The target is translation initiation factor eIF-2B subunit gamma-like, from Amniota: MKEGLCFRVSTLGLYIEANKQVSKLLPDLCPEEPLVHSSAQIVSKHLVGVDCLIGPDTQVGEKSSIKHSVIGSSCVVKDRVTLTNCLLMNSVTVEEGSNIQGSVICNNAVIENGADIKDCLVGNGQRIEAKAKRVNEVIVGNDQLMEI

The starting binder is an antibody Fv: VH: EVQLQQSGPELVQPGASVKISCKTSGYDFTRSEMHWVKQSHGKSLEWIGGINFKKDKISYKQSFKDKATLTVDKSSSTAYMELNSLTSEDSAVYYCATDSGEYWGQGTLVTVSA VL: DILLTQSPAILSVSPGERVSFSCRASQSVNVWLHWFQQRINGSPRLLIEYIDNLASGIPSRFSGSGSGTDFTLTINSVESEDIADYYCQQEDFDSLTFGSGTKLEIK

Computed backbone of the complex, before any changes:
Amino acid sequence: MKEGLCFRVSTLGLYIEANKQVSKLLPDLCPEEPLVHSSAQIVSKHLVGVDCLIGPDTQVGEKSSIKHSVIGSSCVVKDRVTLTNCLLMNSVTVEEGSNIQGSVICNNAVIENGADIKDCLVGNGQRIEAKAKRVNEVIVGNDQLMEI
Amino acid sequence: EVQLQQSGPELVQPGASVKISCKTSGYDFTRSEMHWVKQSHGKSLEWIGGINFKKDKISYKQSFKDKATLTVDKSSSTAYMELNSLTSEDSAVYYCATDSGEYWGQGTLVTVSA
Amino acid sequence: DILLTQSPAILSVSPGERVSFSCRASQSVNVWLHWFQQRINGSPRLLIEYIDNLASGIPSRFSGSGSGTDFTLTINSVESEDIADYYCQQEDFDSLTFGSGTKLEIK
């Protein structure tokens, strides 16, 4: 058992450090292919970059491009989605045609059709409306804002 | 091997209609898309319209909405495009293509004579 | 809505030279940009899909690159069989858009 990924991910700084620790825990896994869990289902596997990690039970639809990204367990990435330099935690849903760049998407969040998200933190359970354009935002519930 | 076989060349009079076929083999286009493309002599490729079978949706370029009609016969794995009210400007080679152009038919020459 | 402009209209090169084809989009596109080859009297043939992914059966001398609005197809060492027209194409959800094309000639 290696050092765990047991960080408190309550701030953006902790998300960045957790992402760095994932890279350090996989030093001997510079493979020519991405690290895709055997239970994950990816339709267009050639569009997933070698520098990606995809967790168990995650589904990735047709014509979806994933690069420089880490995707947790039980996520649903629909068709024609683009993910670049992203961290998707667990049970995240990204609906068809959405484009996400440089962002952290927390547990149980839902990104609706055709959203365009760049450099954002999307908090637990948050829902980003269809065709929304969000840039440089921290998107959390009102309760979470009060705790900051 | 995937093949898209189009119907043969057509010589037609102005005002007539023509129906071009595109028969597929080795490919289940009912889980993908079928598109039609026009190429006039010496000119670039122009998208006419397409059928997305997953979404059960037919889309047309605006300039072709009243010119072209796309249909499919799933039992024979054949897609069709009908062009109506032909003029000399409709003289071109017409292609069928799957998805984003992974496989193309051989083209069908339509000549509208004066 | 999206216009794809290819330049130049004609490229003339010697065998073995490196050549690059330019495709510029009127709006920023995502990854859904593809490249096609069409030889005289032939159907278009897919070369590169999604900016930089080499299609099955295409020689490794072909490559693609770019982002935003500027995209490039490169042939590292041109061969006589590469005489053709080259088109970029952008894929939207339900529609396709083709570029104006660039003709490759071998001196």

Binder residues carry H: for the heavy chain or L: for the light chain, and target residues have no prefix. Numbering runs sequentially along each chain, without an antibody scheme. All structures and binding outcomes here are computed rather than measured.

The site is mostly loops, with basic Lys63 and Arg80 near acidic Glu62, Asp79 and Glu96, and strands supply Ser65, Val81, Thr82 and Asn99. H:Glu33 and L:Glu91 form salt bridges to the basic residues, while H:Lys54 pairs with Glu62 and Asp79, H:Lys55 with Glu96, and L:Asp52 with Lys67. L:Trp32, L:Tyr50 and L:Phe93 provide aromatic packing, and framework residue L:Glu49 hydrogen-bonds to His46. Each mutant is built on and compared with the reference, the best design so far, beginning with this one.

## Mutant 1: L:F93D

When L:F93D is modeled, the complex is destabilized. In the reference, L:Phe93 of CDR-L3 lies against Arg80 and Gly97. Aspartate could in principle pair with the arginine, but the mutant has no reliable placement on the target. The likely cost is the loss of the ring's broad packing surface.

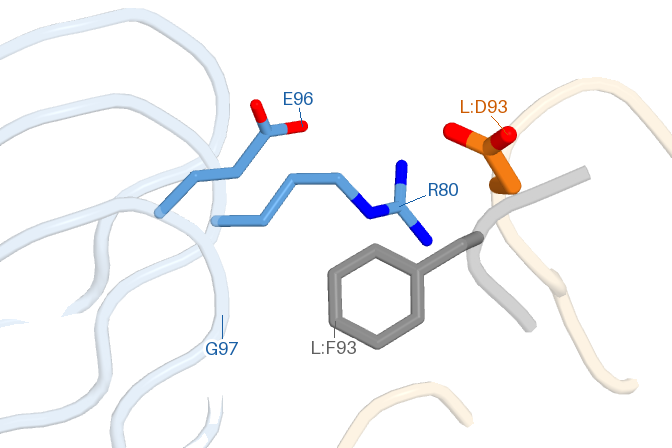
L:F93D, with the old side chain in gray, the new one in orange, and target Arg80, Glu96 and Gly97 in blue. Throughout, dashed lines are the polar contacts of just the one model drawn; a bond that most other predictions lack is treated as absent in the text.

## Mutant 2: L:E91Q

The predicted outcome for L:E91Q, set against the reference, is a large loss. L:Glu91 in CDR-L3 forms salt bridges with Lys63 and Arg80 and also rests against Arg80. Glutamine has nearly the same shape but is neutral, which points to charge as the requirement. Its own contacts are too uncertain to describe.

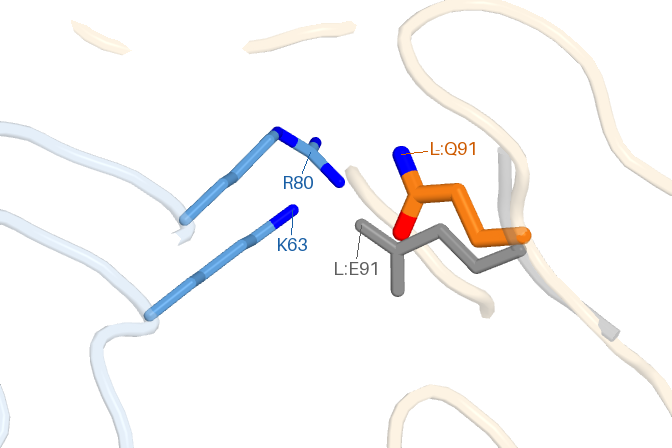
L:E91Q laid onto the reference pose, with target Lys63 and Arg80.

## Mutant 3: L:E91T

With L:E91T, computed binding gets much worse, and no dependable pose emerges. Threonine is short, branched and uncharged, so it presumably can neither reach Lys63 and Arg80 as glutamate does nor offset their charge.

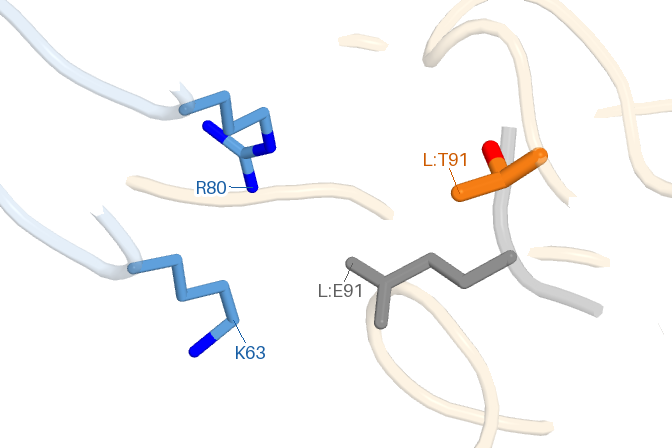
L:E91T beside target Lys63 and Arg80.

## Mutant 4: H:E33W

Flagging H:E33W as probably looser than the reference in the prediction. H:Glu33 in CDR-H1 is the heavy chain's salt-bridge partner for Lys63 and Arg80. Tryptophan removes that charge and adds a bulky ring. Either change could be responsible, and without a trustworthy pose they cannot be separated.

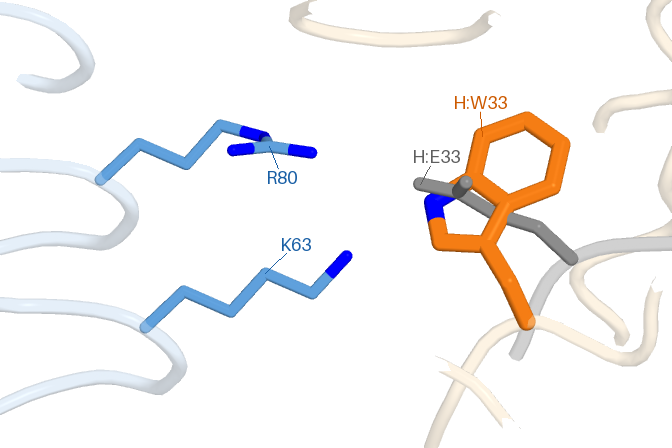
H:E33W beside target Lys63 and Arg80.

## Mutant 5: L:N30R

The predicted grip of the L:N30R mutant tightens. L:Asn30 in CDR-L1 only grazes Thr82 and Asn99. Arginine packs against them and hydrogen-bonds to Thr82 and the backbone of Gly97 and Ser98. Its length and donor-rich tip appear to suit polar groups beyond asparagine's reach. Elsewhere, L:Phe93 gains contact with Glu96, and L:Asp52 loses its salt bridge to Lys67. This mutant becomes the reference.

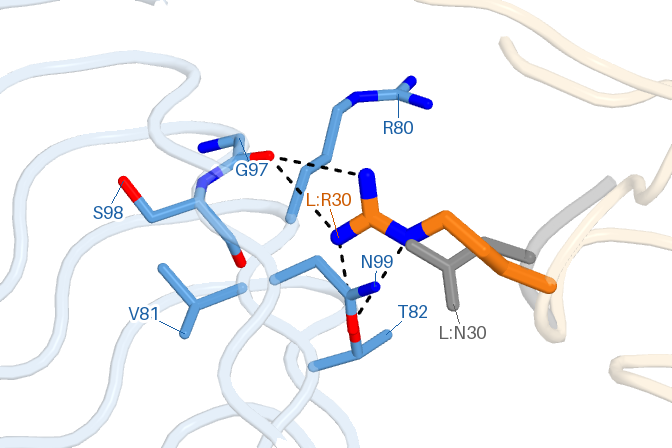
L:N30R with target residues including Thr82, Gly97, Ser98 and Asn99.

## Mutant 6: L:R30L

Modeling L:R30L destabilizes the complex and leaves its geometry uncertain. Leucine offers a hydrocarbon surface, but its side chain cannot reproduce arginine's hydrogen bonds to Thr82, Gly97 and Ser98. Nonpolar bulk alone seems insufficient at this polar patch.

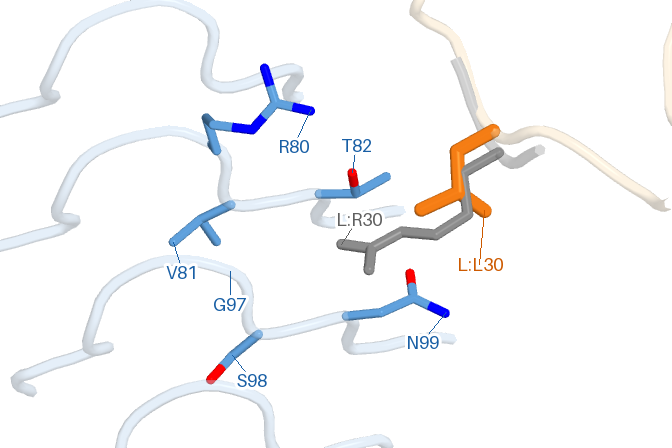
L:R30L near target Thr82, Gly97, Ser98 and Asn99.

## Mutant 7: L:E91Y

For L:E91Y, the computed result is a large loss relative to the reference. A neutral ring takes the place of the carboxylate that pairs with Lys63 and Arg80, and the model finds no convincing arrangement. Crowding may contribute, but the smaller neutral replacements also fare badly, so missing charge is the simpler explanation.

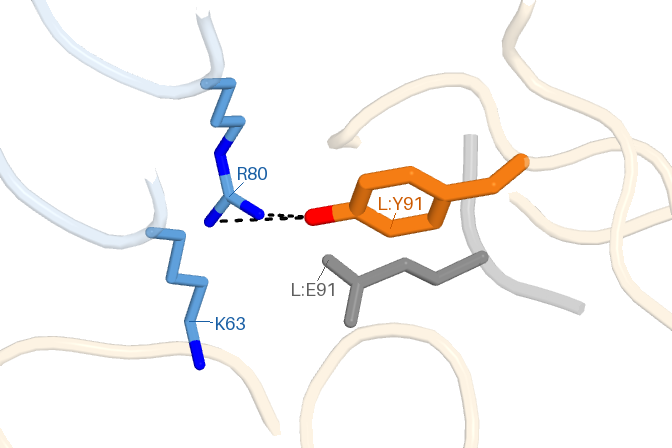
L:E91Y with target Lys63 and Arg80.

## Mutant 8: L:E91N

When it comes to L:E91N, predicted binding gets far worse. Asparagine can hydrogen-bond but cannot form glutamate's salt bridges to Lys63 and Arg80, and its position is unresolved. Glutamine, threonine, tyrosine and asparagine differ widely in shape, so their shared lack of negative charge probably explains their shared result.

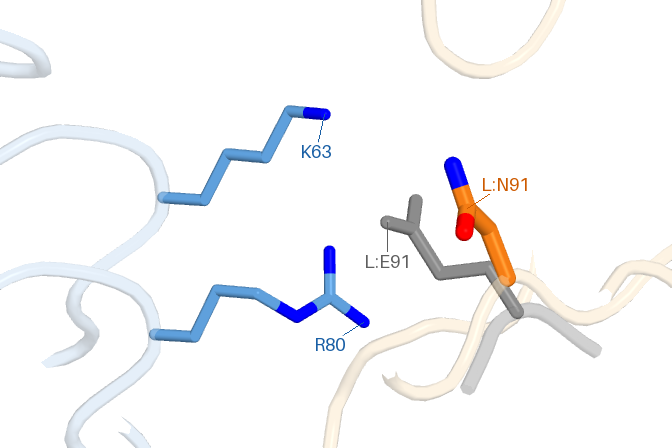
L:E91N with target Lys63 and Arg80.

## Mutant 9: L:R30Y

L:R30Y is flagged as likely looser than the reference in the model, which settles on no clear pose. Tyrosine is long and has a polar tip. Even so, a hydroxyl on a rigid ring is probably a poor substitute for the flexible arginine that spans Thr82 and the backbone of Gly97 and Ser98.

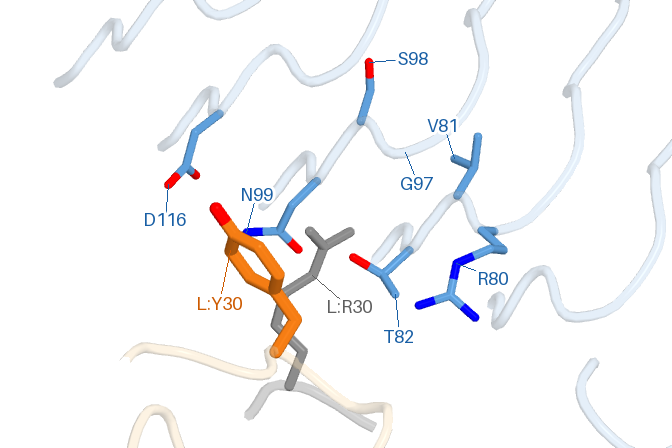
L:R30Y with target residues including Thr82, Gly97, Ser98, Asn99 and Asp116.

## Mutant 10: L:R30G

The modeled grip of the L:R30G mutant loosens sharply. Glycine leaves no side chain to hydrogen-bond or to pack against Thr82 and Asn99, and it may also make CDR-L1 more flexible. That could explain a heavier loss than with leucine or tyrosine, though no reliable structure confirms it.

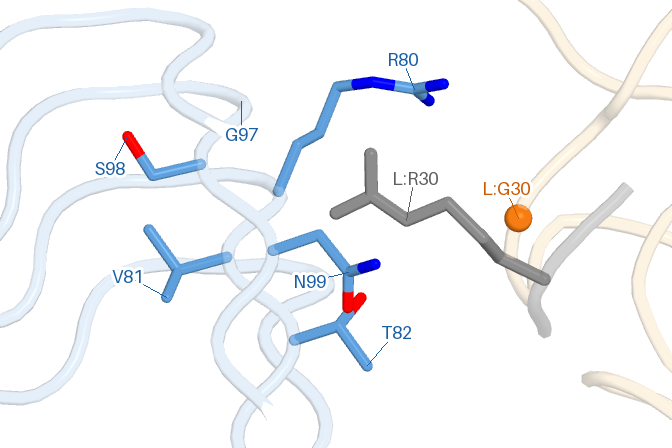
L:R30G near target Thr82, Gly97, Ser98 and Asn99.

## Mutant 11: L:F93M

When L:F93M is modeled, the stability of the complex is essentially unaffected. L:Phe93 contacts Arg80, Glu96 and Gly97, and methionine keeps the packing against Arg80 and Glu96. A sizeable nonpolar side chain seems to be enough here, aromatic or not. The reference retains phenylalanine.

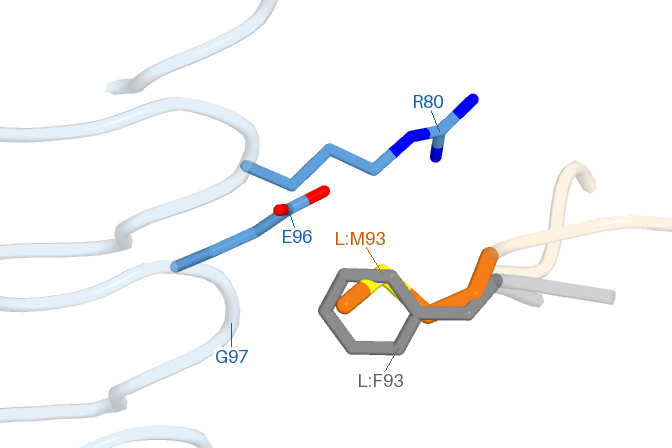
L:F93M with target Arg80, Glu96 and Gly97.

## Mutant 12: L:F93D

The predicted outcome for L:F93D, now on the reference carrying L:Arg30, is a loss. Aspartate merely brushes Arg80, makes no salt bridge to it, and gives up the packing against Glu96 and Gly97. L:Asp52 regains its bridge to Lys67, evidently without making up the difference. Together with the methionine result, this suggests that the position needs packing surface. Repulsion from Glu96 may add to the cost.

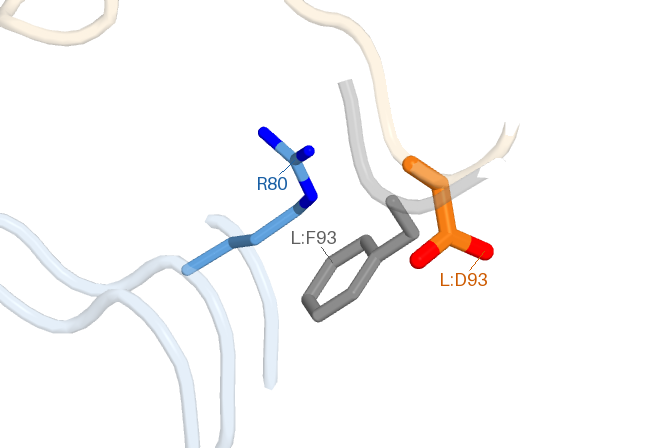
L:F93D and target Arg80, with the reference binder laid onto the mutant's pose.

## Mutant 13: L:W32E

With L:W32E, binding is expected to get much worse. L:Trp32 in CDR-L1 hydrogen-bonds to the Lys63 backbone and lies against Arg80 and Thr82. An acid might seem suited to these basic neighbors, but the mutant cannot be placed with confidence. Added charge apparently does not compensate for losing the ring.

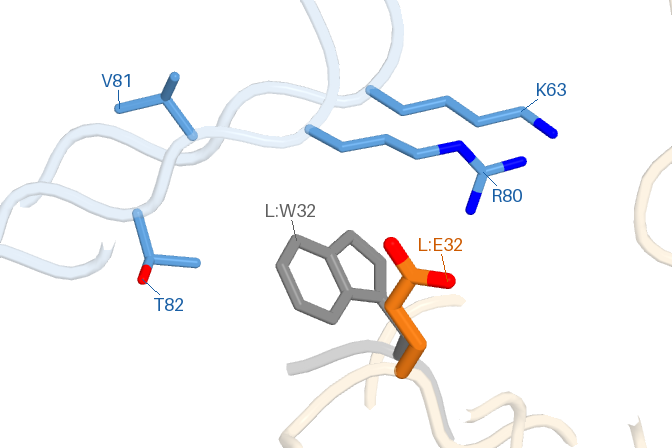
L:W32E laid onto the reference pose, with target Lys63, Arg80, Val81 and Thr82.

## Mutant 14: L:Y50I

Flagging L:Y50I, computed to be probably looser than the reference. L:Tyr50 in CDR-L2 rests against Leu47 and Lys63, whereas isoleucine contacts Ser65 and the pose shifts. H:Asp99 now packs against Lys63, H:Ser100 hydrogen-bonds to it, and L:Asp52 pairs with Lys67. However, L:Arg30 loses its hold on Thr82 and its bond to the Ser98 backbone. The tyrosine may therefore help seat the binder so that CDR-L1 can engage fully.

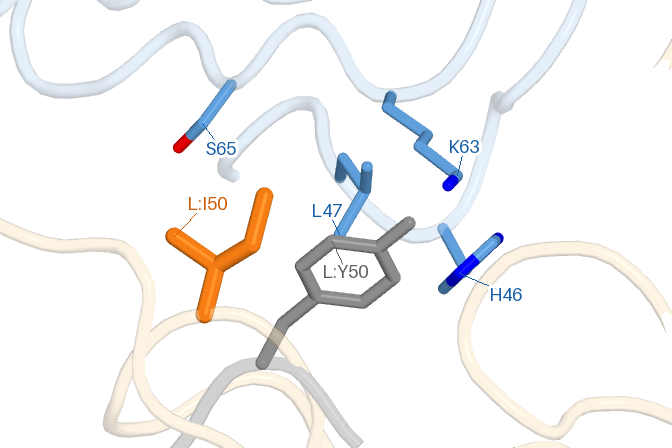
L:Y50I with target His46, Leu47, Lys63 and Ser65.

## Mutant 15: L:W32F

The predicted grip of the L:W32F mutant neither tightens nor loosens appreciably. Phenylalanine stays against Arg80 but lacks tryptophan's Thr82 contact and its hydrogen bond to the Lys63 backbone. L:Phe93 also loses touch with Glu96. These losses cost little, suggesting that a ring against Arg80 is the main requirement. The replacement is not carried forward.

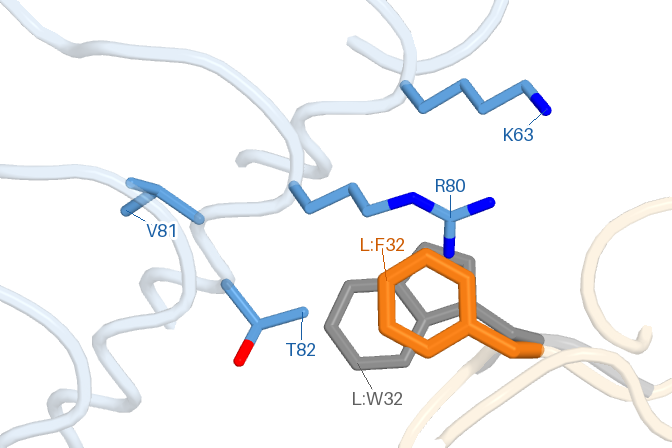
L:W32F with target Lys63, Arg80, Val81 and Thr82.

## Mutant 16: L:W32Y

When L:W32Y is modeled, the complex is strongly stabilized. Tyrosine preserves tryptophan's bond to the Lys63 backbone and its packing against Arg80 and Thr82. It adds a hydrogen bond to the Arg80 backbone and packing against Lys63, while the L:Glu91 backbone gains a hydrogen bond to Arg80. Since phenylalanine brings no gain, the hydroxyl is the likely source, anchoring the ring to the target's main chain. This mutant becomes the reference.

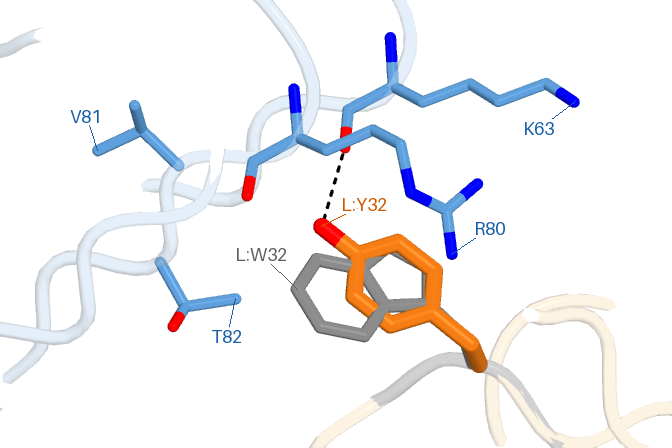
L:W32Y with target Lys63, Arg80, Val81 and Thr82.

## Mutant 17: L:R30D

Against the new reference, the computed outcome for L:R30D is a large loss. L:Arg30 here hydrogen-bonds to Thr82 and the backbone of Arg80, Gly97 and Ser98, and packs against Thr82 and Asn99. Aspartate keeps only a glancing contact with Asn99. It is short and its carboxylate cannot donate hydrogen bonds, which plausibly makes it a poor partner for backbone carbonyls.

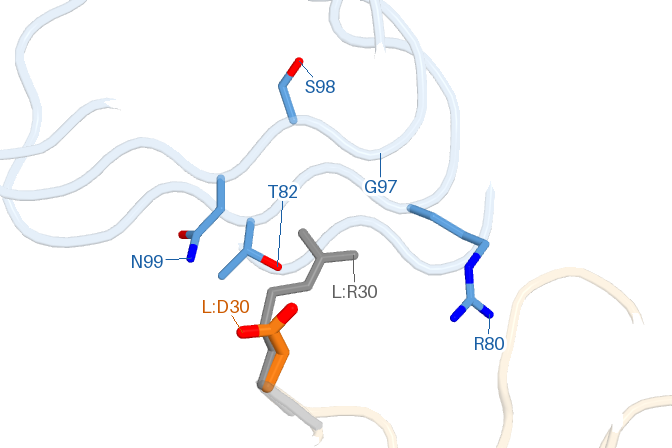
L:R30D with target Arg80, Thr82, Gly97, Ser98 and Asn99.

## Final design

The best design carries L:N30R/L:W32Y and is predicted to bind far better than the start, with a confidently modeled interface: VH: EVQLQQSGPELVQPGASVKISCKTSGYDFTRSEMHWVKQSHGKSLEWIGGINFKKDKISYKQSFKDKATLTVDKSSSTAYMELNSLTSEDSAVYYCATDSGEYWGQGTLVTVSA VL: DILLTQSPAILSVSPGERVSFSCRASQSVRVYLHWFQQRINGSPRLLIEYIDNLASGIPSRFSGSGSGTDFTLTINSVESEDIADYYCQQEDFDSLTFGSGTKLEIK

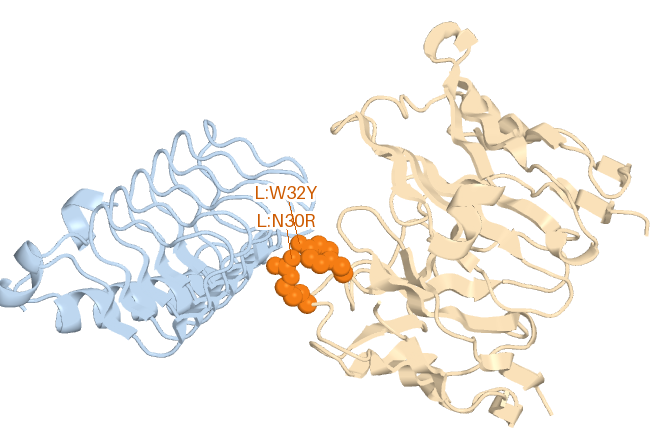
The final complex, with the target in pale blue, the binder in pale orange, and the side chains of L:N30R/L:W32Y as orange spheres.

## What the target wants

The predictions favor a binder that meets Lys63 and Arg80 with both negative charge and ring surfaces. L:Glu91 pairs with these residues, and every neutral replacement tried there costs heavily. H:Glu33, bridged to Lys63 in the final model, is preferred over tryptophan. At L:32, tyrosine does best, apparently because it combines packing with hydrogen bonds to the target backbone. Tryptophan and phenylalanine are about equal behind it.

At L:30 they favor arginine, a long hydrogen-bond donor that reaches Thr82 and the backbone around Gly97. L:93 suits a large nonpolar side chain, either phenylalanine or methionine, and L:50 does better with tyrosine against Leu47 than with isoleucine. H:Lys54 and H:Lys55 keep their salt bridges to the acidic residues, though no mutant tests their importance.

The changes to avoid, by these predictions, are neutralizing L:Glu91, trading L:Arg30 for a short, nonpolar or aromatic residue, and placing acids at L:30, L:32 or L:93. Despite the basic residues nearby, those positions appear to need packing or hydrogen-bond donors more than additional negative charge.